Client: The target is a winged helix-turn-helix domain-containing protein from Aurantimonas coralicida.

Target sequence: MIGREDLWAEIILNLYVGRDSAISIARLIERIRAHGSSDYSRLGLSTVRAHIIGLQKAGFGILTSPRVGVWMAADDDERLDVIEELRGQVHALERRMAAINQGKCALRTCRAELPEKVLRRRGLYCSPGHRYQAAIGRGKS

Starting nanobody: EVQLVESGGGLVQTGDSLRLSCAASGSTSGIFVRAWFRQAPGKQRELVARVMRSGDIFYADFAKVRFTISRDTAKQTVYLQMSSLRPEDTAVYYCAVISSNGLYWGQGTQVTVSS

Co-folded model of the target and the binder:
């Protein structure tokens, strides 16, 4: 079993610095396998993606973009650009959820028409209380 | 938090040797990789060599024969012994360490190899 520290080291050491030097996860896997100190022959895309997320959560400066690939941040401007990209993705998901919900409270036990002010901000629930109830209902089921 | 200070760079002639040093200070107990990178003008920063906590060592192809990475754990120092230097080895050499909470870089030390 390959240890987390070993795989994290291989990921970090096989990335380039700067957005213009980004590589695909597939290419990263090829580079890791070529370095050969551990058996990574069965290393897959989903596993590496999960570890990249773990590295980001641990405070490592690894950035990703769907059209660009994966790289080590060169500076704070690159970090902020990726944050703005992620914020746009969150907004797109919020719009999609609002469209699916057709202007009604997303709490299963409610489904009342949402007030216009909630619709304007693309909210999904009549009230913070209904949002909370939906969240704990999932945790209790 | 880890601070890294490189030393040992300079201007040398083709065929010369240099030994680079990188001393780590601060919260060093979590370090599990010590590495050397280099960056020539207009090129990507590239791995030269790294040593794992286990002692496992990797060298880039260009470094396998001519460079040796080593460490002194008591001094929290990693070394790069460079032999048979060539003009294409001209670059800024960076020390890097990976700890449980981050990747840390030194300031870099210039190595210039004249023909």

Consultant: All structures and outcomes here are computed rather than measured, with each change judged from a predicted interface.

Client: Numbering sequentially along each chain, the first round changes the binder's F to I at position 32 and L to P at position 103. What happens?

Consultant: F32, in CDR1, rests against target E5, and L103, in CDR3, against target I12 and F60. The pair is predicted to be deleterious, and no reliable binding arrangement emerges. Proline may distort CDR3, but the two effects cannot be separated.

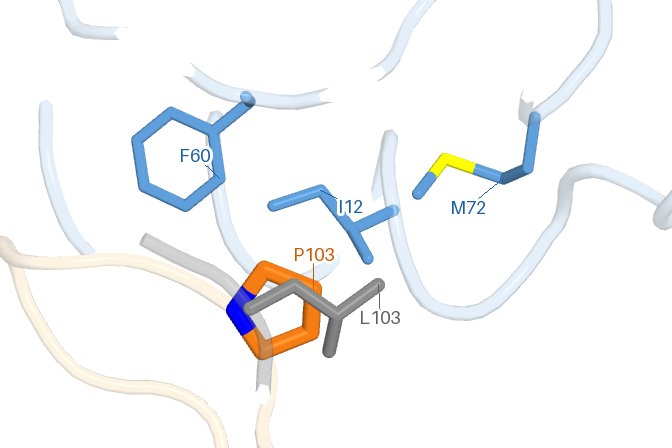
L to P at position 103 near target I12, F60 and M72, with the old side chain gray, the new one orange and target residues blue. Throughout, dashed lines are the polar contacts of just the one model drawn; the description keeps to bonds found in a majority of the models.

Client: What about A to T at position 35?

Consultant: This CDR1 alanine only grazes target L13. The replacement is predicted to be neutral, so the baseline stays. Threonine packs against L13, but binder L103 loses target I12, which may offset the gain.

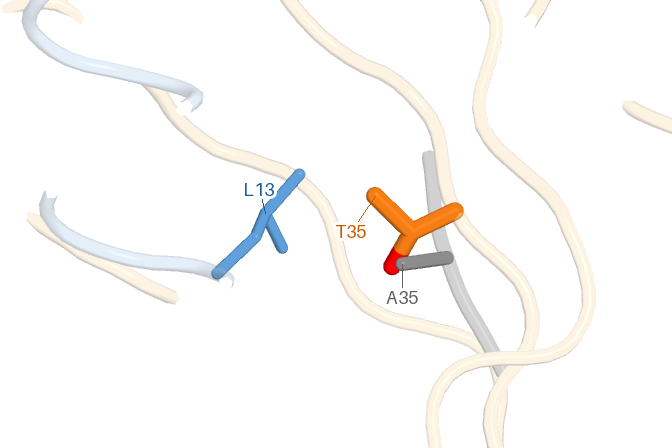
A to T at position 35, beside target L13.

Client: And R to Y at position 50 with F to W at position 58?

Consultant: In CDR2, R50 forms a salt bridge with target E10 and touches L13, while F58 lies against target H35. The modelled interaction is about unchanged, and neither is kept. Tyrosine hydrogen-bonds to E10 and still touches L13; tryptophan adds a hydrogen bond to H35's backbone. Binder D56 loses its bond to target S37, so this looks like an even trade.

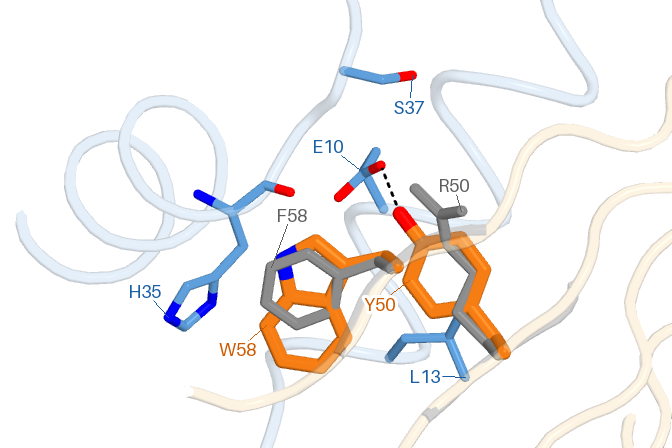
R to Y at position 50 and F to W at position 58, with target E10, L13, H35 and S37.

Client: Next is M to F at position 52 with G to H at position 102.

Consultant: M52, in CDR2, contacts target D6 and A9; G102, in CDR3, brushes target F60. The design is more likely to bind, by the model, and becomes the baseline. F52 extends to target E10, and binder S54 gains a hydrogen bond to D6, while H102 still only brushes F60. Broader coverage of the helix by the ring is a plausible reason, though neither replacement is isolated.

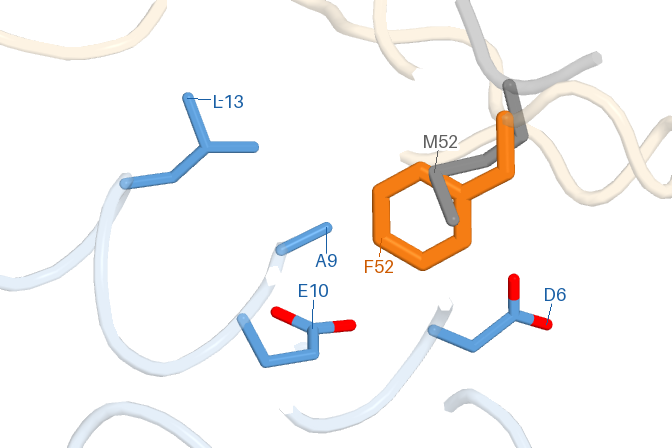
M to F at position 52, with target D6, A9, E10 and L13.

Client: How does F to K at position 32 fare?

Consultant: F32 now touches target E5, A9 and F60. The modelled interaction gets much weaker, with no dependable placement of the binder. Although E5 offers an opposite charge, this spot probably needs a nonpolar side chain.

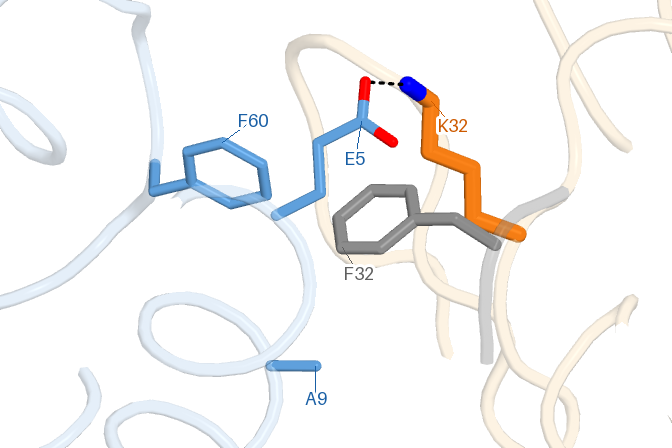
F to K at position 32, near target E5, A9 and F60.

Client: Then F to N at position 32 with N to L at position 101?

Consultant: F32 has those same contacts, and N101, in CDR3, sits against target G59. This combination is predicted to be deleterious. N32 retains only E5, and L101 contacts target W8 instead of G59. Either lost nonpolar packing or a shifted loop could be responsible.

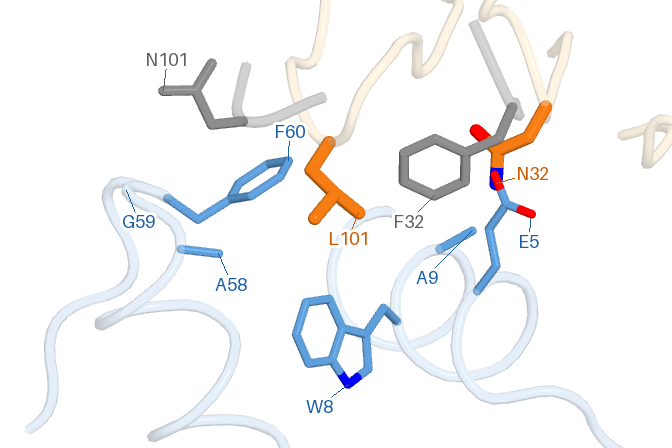
F to N at position 32 and N to L at position 101, with target E5, W8, A9, G59 and F60.

Client: What does F to K at position 58 do?

Consultant: F58 leans on target H35. With lysine the modelled interaction gets stronger, making this the baseline. K58 hydrogen-bonds to target S37 and forms a salt bridge with D39, while binder A35 and L47 settle against target L13. A long, positive side chain seems to suit this polar, acidic loop.

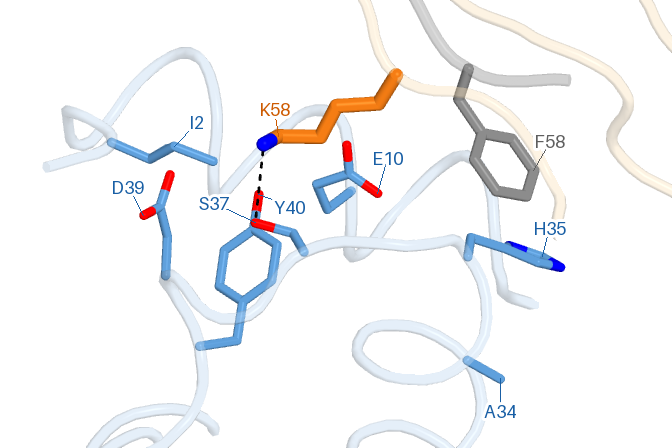
F to K at position 58, with target H35, S37, D39 and Y40.

Client: Suppose we combine K to F at position 58 with S to R at position 100.

Consultant: K58 holds target S37 and D39; S100, in CDR3, scarcely reaches target F60. By the model, the result is less likely to bind. F58 returns to target H35, giving up the loop contacts, and R100 adds no firm contact. Losing the lysine is the likelier cause.

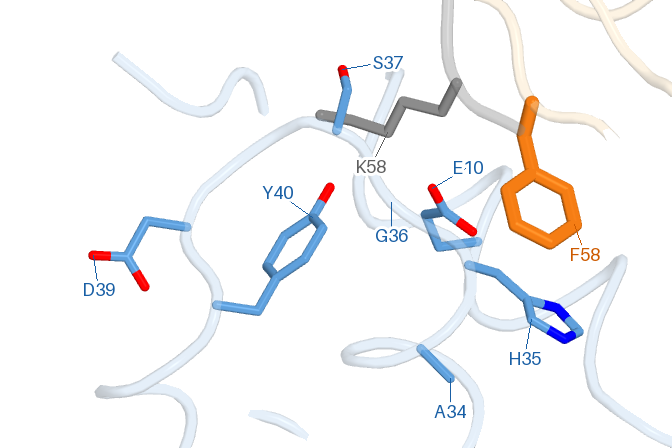
K to F at position 58, with target H35, S37, D39 and Y40.

Client: And F to Y at position 32 with K to F at position 58?

Consultant: F32 contacts target E5 and A9, and K58 engages the same loop. The pair is predicted to be strongly deleterious. The loop bonds vanish again, and Y32 touches only E5. The steeper drop hints that tyrosine's hydroxyl carries its own cost.

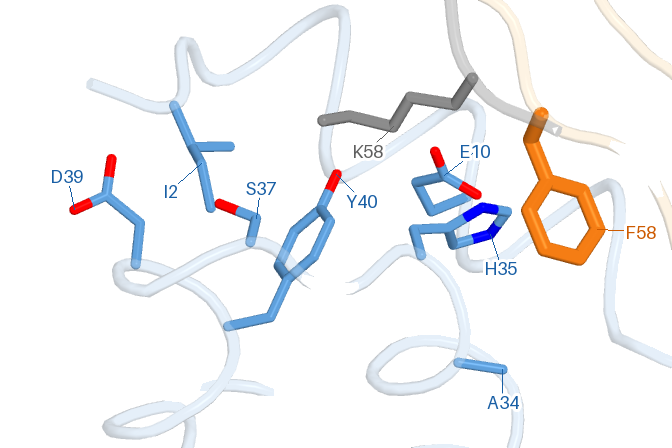
K to F at position 58, near target E10, H35, S37 and D39.

Client: What of F to D at position 52 with I to F at position 98?

Consultant: F52 covers target D6, A9 and E10, while I98, in CDR3, nestles among target A9, I12, L13 and F60. Binding becomes far less likely, by the model, and the complex has no trustworthy arrangement. Aspartate could repel D6 and E10, and phenylalanine could crowd the hydrophobic patch; either might suffice.

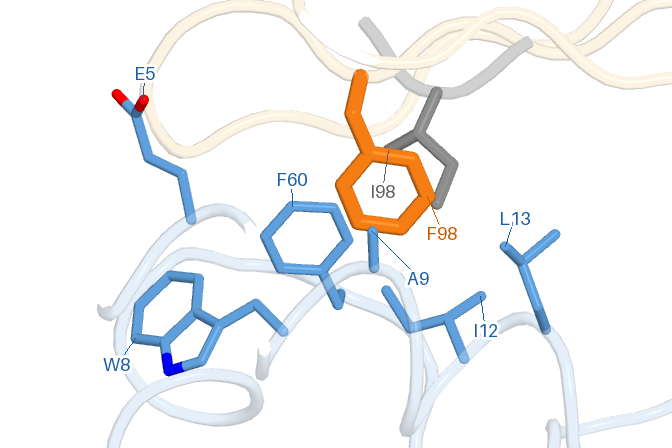
I to F at position 98, with target A9, I12, L13 and F60.

Client: Now F to I at position 32 with N to P at position 101.

Consultant: F32 lies against target E5 and A9, and N101 against target G59 and F60. Together they are predicted to be beneficial, and both enter the baseline. I32 keeps E5, P101 keeps both partners, and binder V33 and S100 gain packing with target L13 and F60, respectively. Proline may steady CDR3, though the credit cannot be divided. Isoleucine's acceptance here points to P103 as the first round's problem.

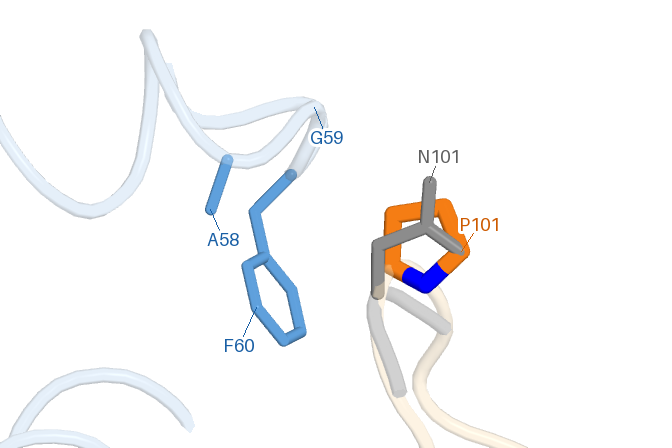
N to P at position 101, with target A58, G59 and F60.

Client: How about S to K at position 100?

Consultant: S100 now rests on target F60. The modelled interaction holds about steady, so serine stays. Lysine makes the same contact and finds no charged partner, which may explain the indifference.

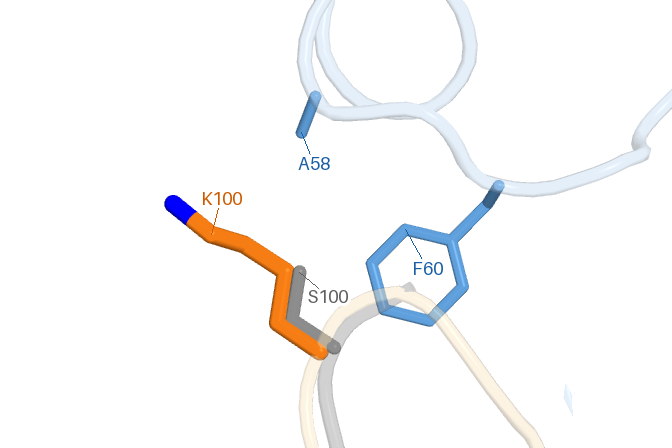
S to K at position 100, beside target A58 and F60.

Client: And V to A at position 33?

Consultant: V33, in CDR1, touches target A9 and L13. Trimming it is predicted to be neutral and is not adopted. Alanine barely reaches A9, and binder K58 exchanges target D39 and Y40 for H35. Apparently neither the valine packing nor that salt bridge is essential.

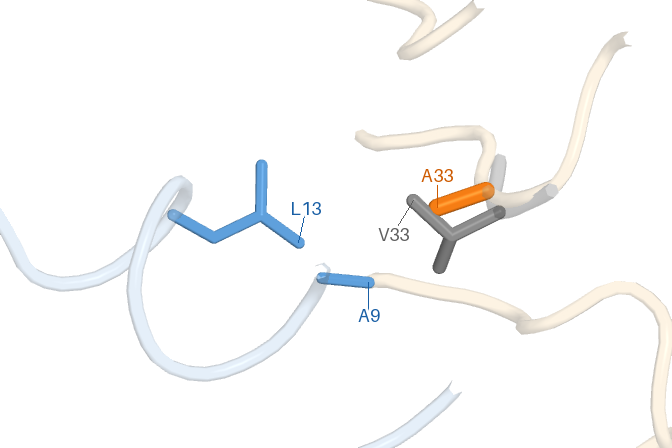
V to A at position 33, with target A9 and L13.

Client: What follows from F to K at position 52 with P to N at position 101?

Consultant: F52 spans target D6, A9 and E10; P101 meets target G59 and F60. The modelled interaction gets far weaker, and no convincing complex forms. Earlier baselines accommodate N101, so suspicion falls on K52, whose charge may not compensate for lost ring packing.

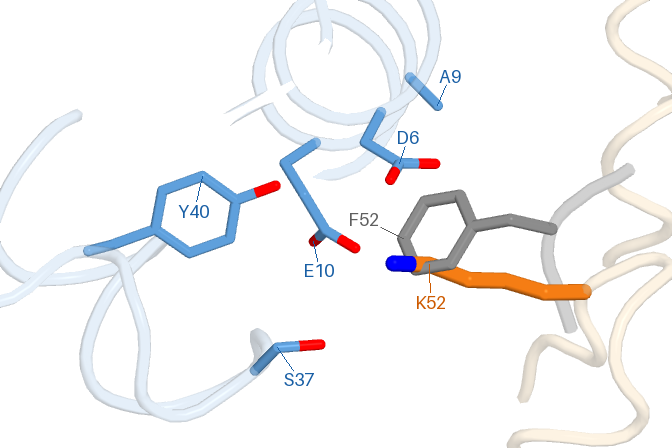
F to K at position 52, near target D6, A9 and E10.

Client: Take D to S at position 56 with S to K at position 100.

Consultant: D56, in CDR2, sits near the like-charged target D6, and S100 touches target F60. The design is about as likely to bind, by the model, and the baseline stands. Serine removes the charge and K100 adds contact with target A58, so the repulsion was probably minor.

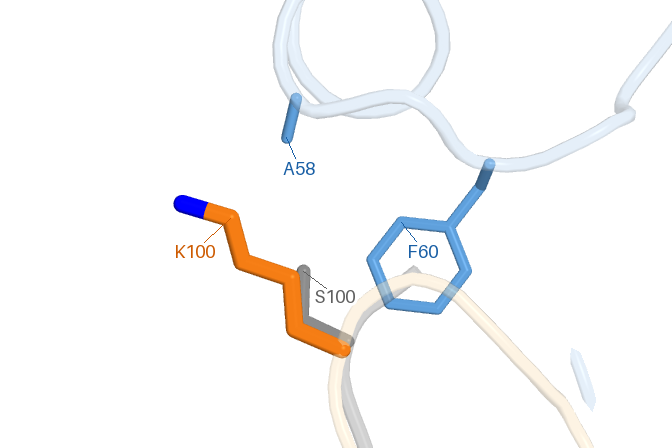
S to K at position 100, with target A58 and F60.

Client: What about I to Y at position 98?

Consultant: I98 contacts target A9, I12, L13 and F60. Tyrosine is predicted to be strongly deleterious. It reaches target W8 but loses L13, and binder S54's hydrogen bond to target D6 disappears. A large ring probably fits this patch poorly and displaces the binder.

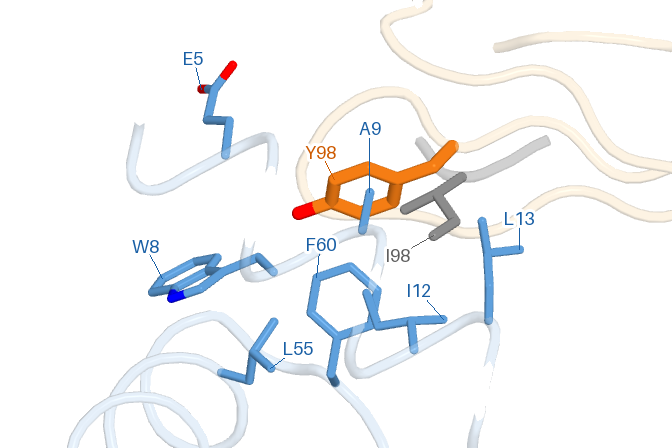
I to Y at position 98, with target W8, A9, I12, L13 and F60.

Client: And V to A at position 33 with S to K at position 100?

Consultant: V33 lies against target A9 and L13, and S100 against target F60. The modelled interaction is essentially unchanged, and neither is retained. A33 sheds most of its contact while K100 keeps F60, consistent with both positions being tolerant.

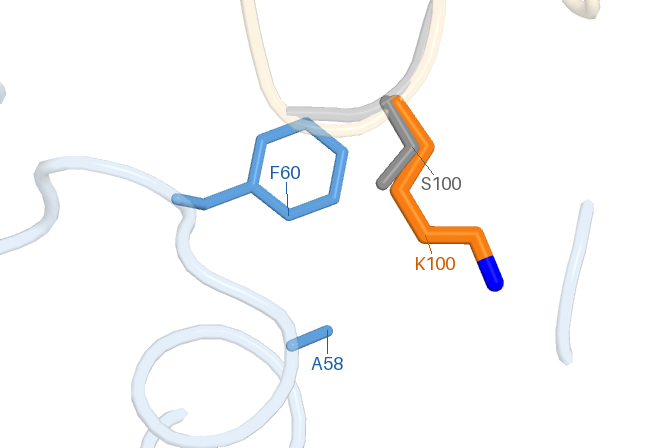
S to K at position 100, near target A58 and F60.

Client: How does S to E at position 99 turn out?

Consultant: S99, in CDR3, has no consistent contact with the target. By the model, glutamate makes the design less likely to bind, so serine stays. E99 finds no steady partner either, and the contacts leave the loss unexplained.

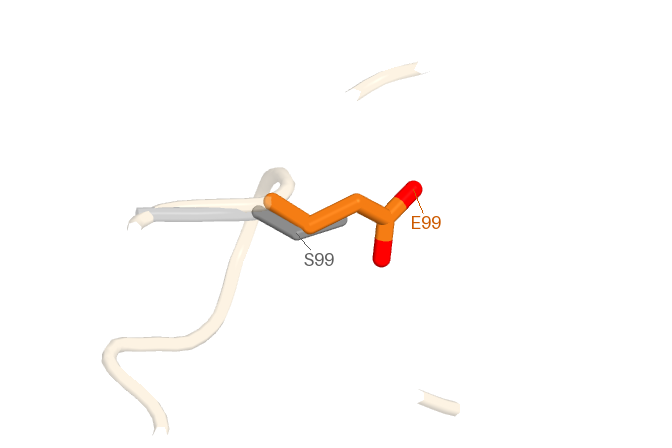
S to E at position 99, with no target residue close enough to draw.

Client: Which design comes out best overall?

Consultant: The one carrying I32, F52, K58, P101 and H102. It has a confidently modelled interface and is far more likely to bind than the start, by the model.

Final sequence: EVQLVESGGGLVQTGDSLRLSCAASGSTSGIIVRAWFRQAPGKQRELVARVFRSGDIKYADFAKVRFTISRDTAKQTVYLQMSSLRPEDTAVYYCAVISSPHLYWGQGTQVTVSS

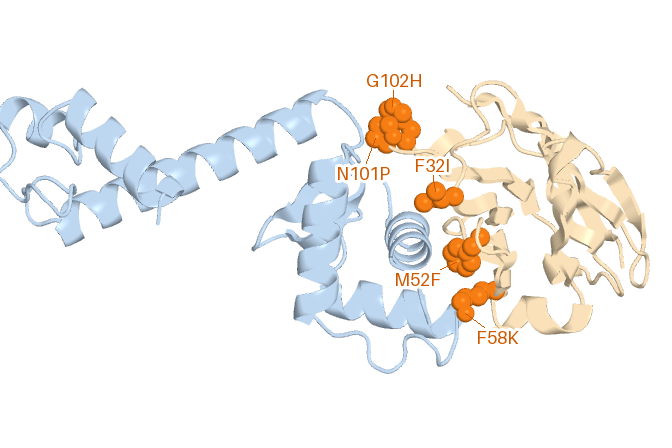
The final complex, with the target pale blue, the binder pale orange and side chains that differ from the start as orange spheres.

Client: So what does this target want from a binder?

Consultant: The predictions favor nonpolar packing on target A9, I12, L13 and F60, centered on a branched aliphatic side chain like binder I98 and supported by F37 and L103. They favor phenylalanine at binder position 52 and a hydrocarbon side chain at 32, with isoleucine there accompanied by proline at 101.

Around that core, they favor polar partners for the target's acids: binder R53 for E5, S54 for D6, R50 for E10, and K58 for the loop bearing S37 and D39. Binder positions 33, 35, 56 and 100 tolerate the modest range tried.

They argue against aromatic rings at 98, polar side chains at 32 and glutamate at 99. Charge at 52 and proline at 103 also look unfavorable, although those appear only in paired replacements.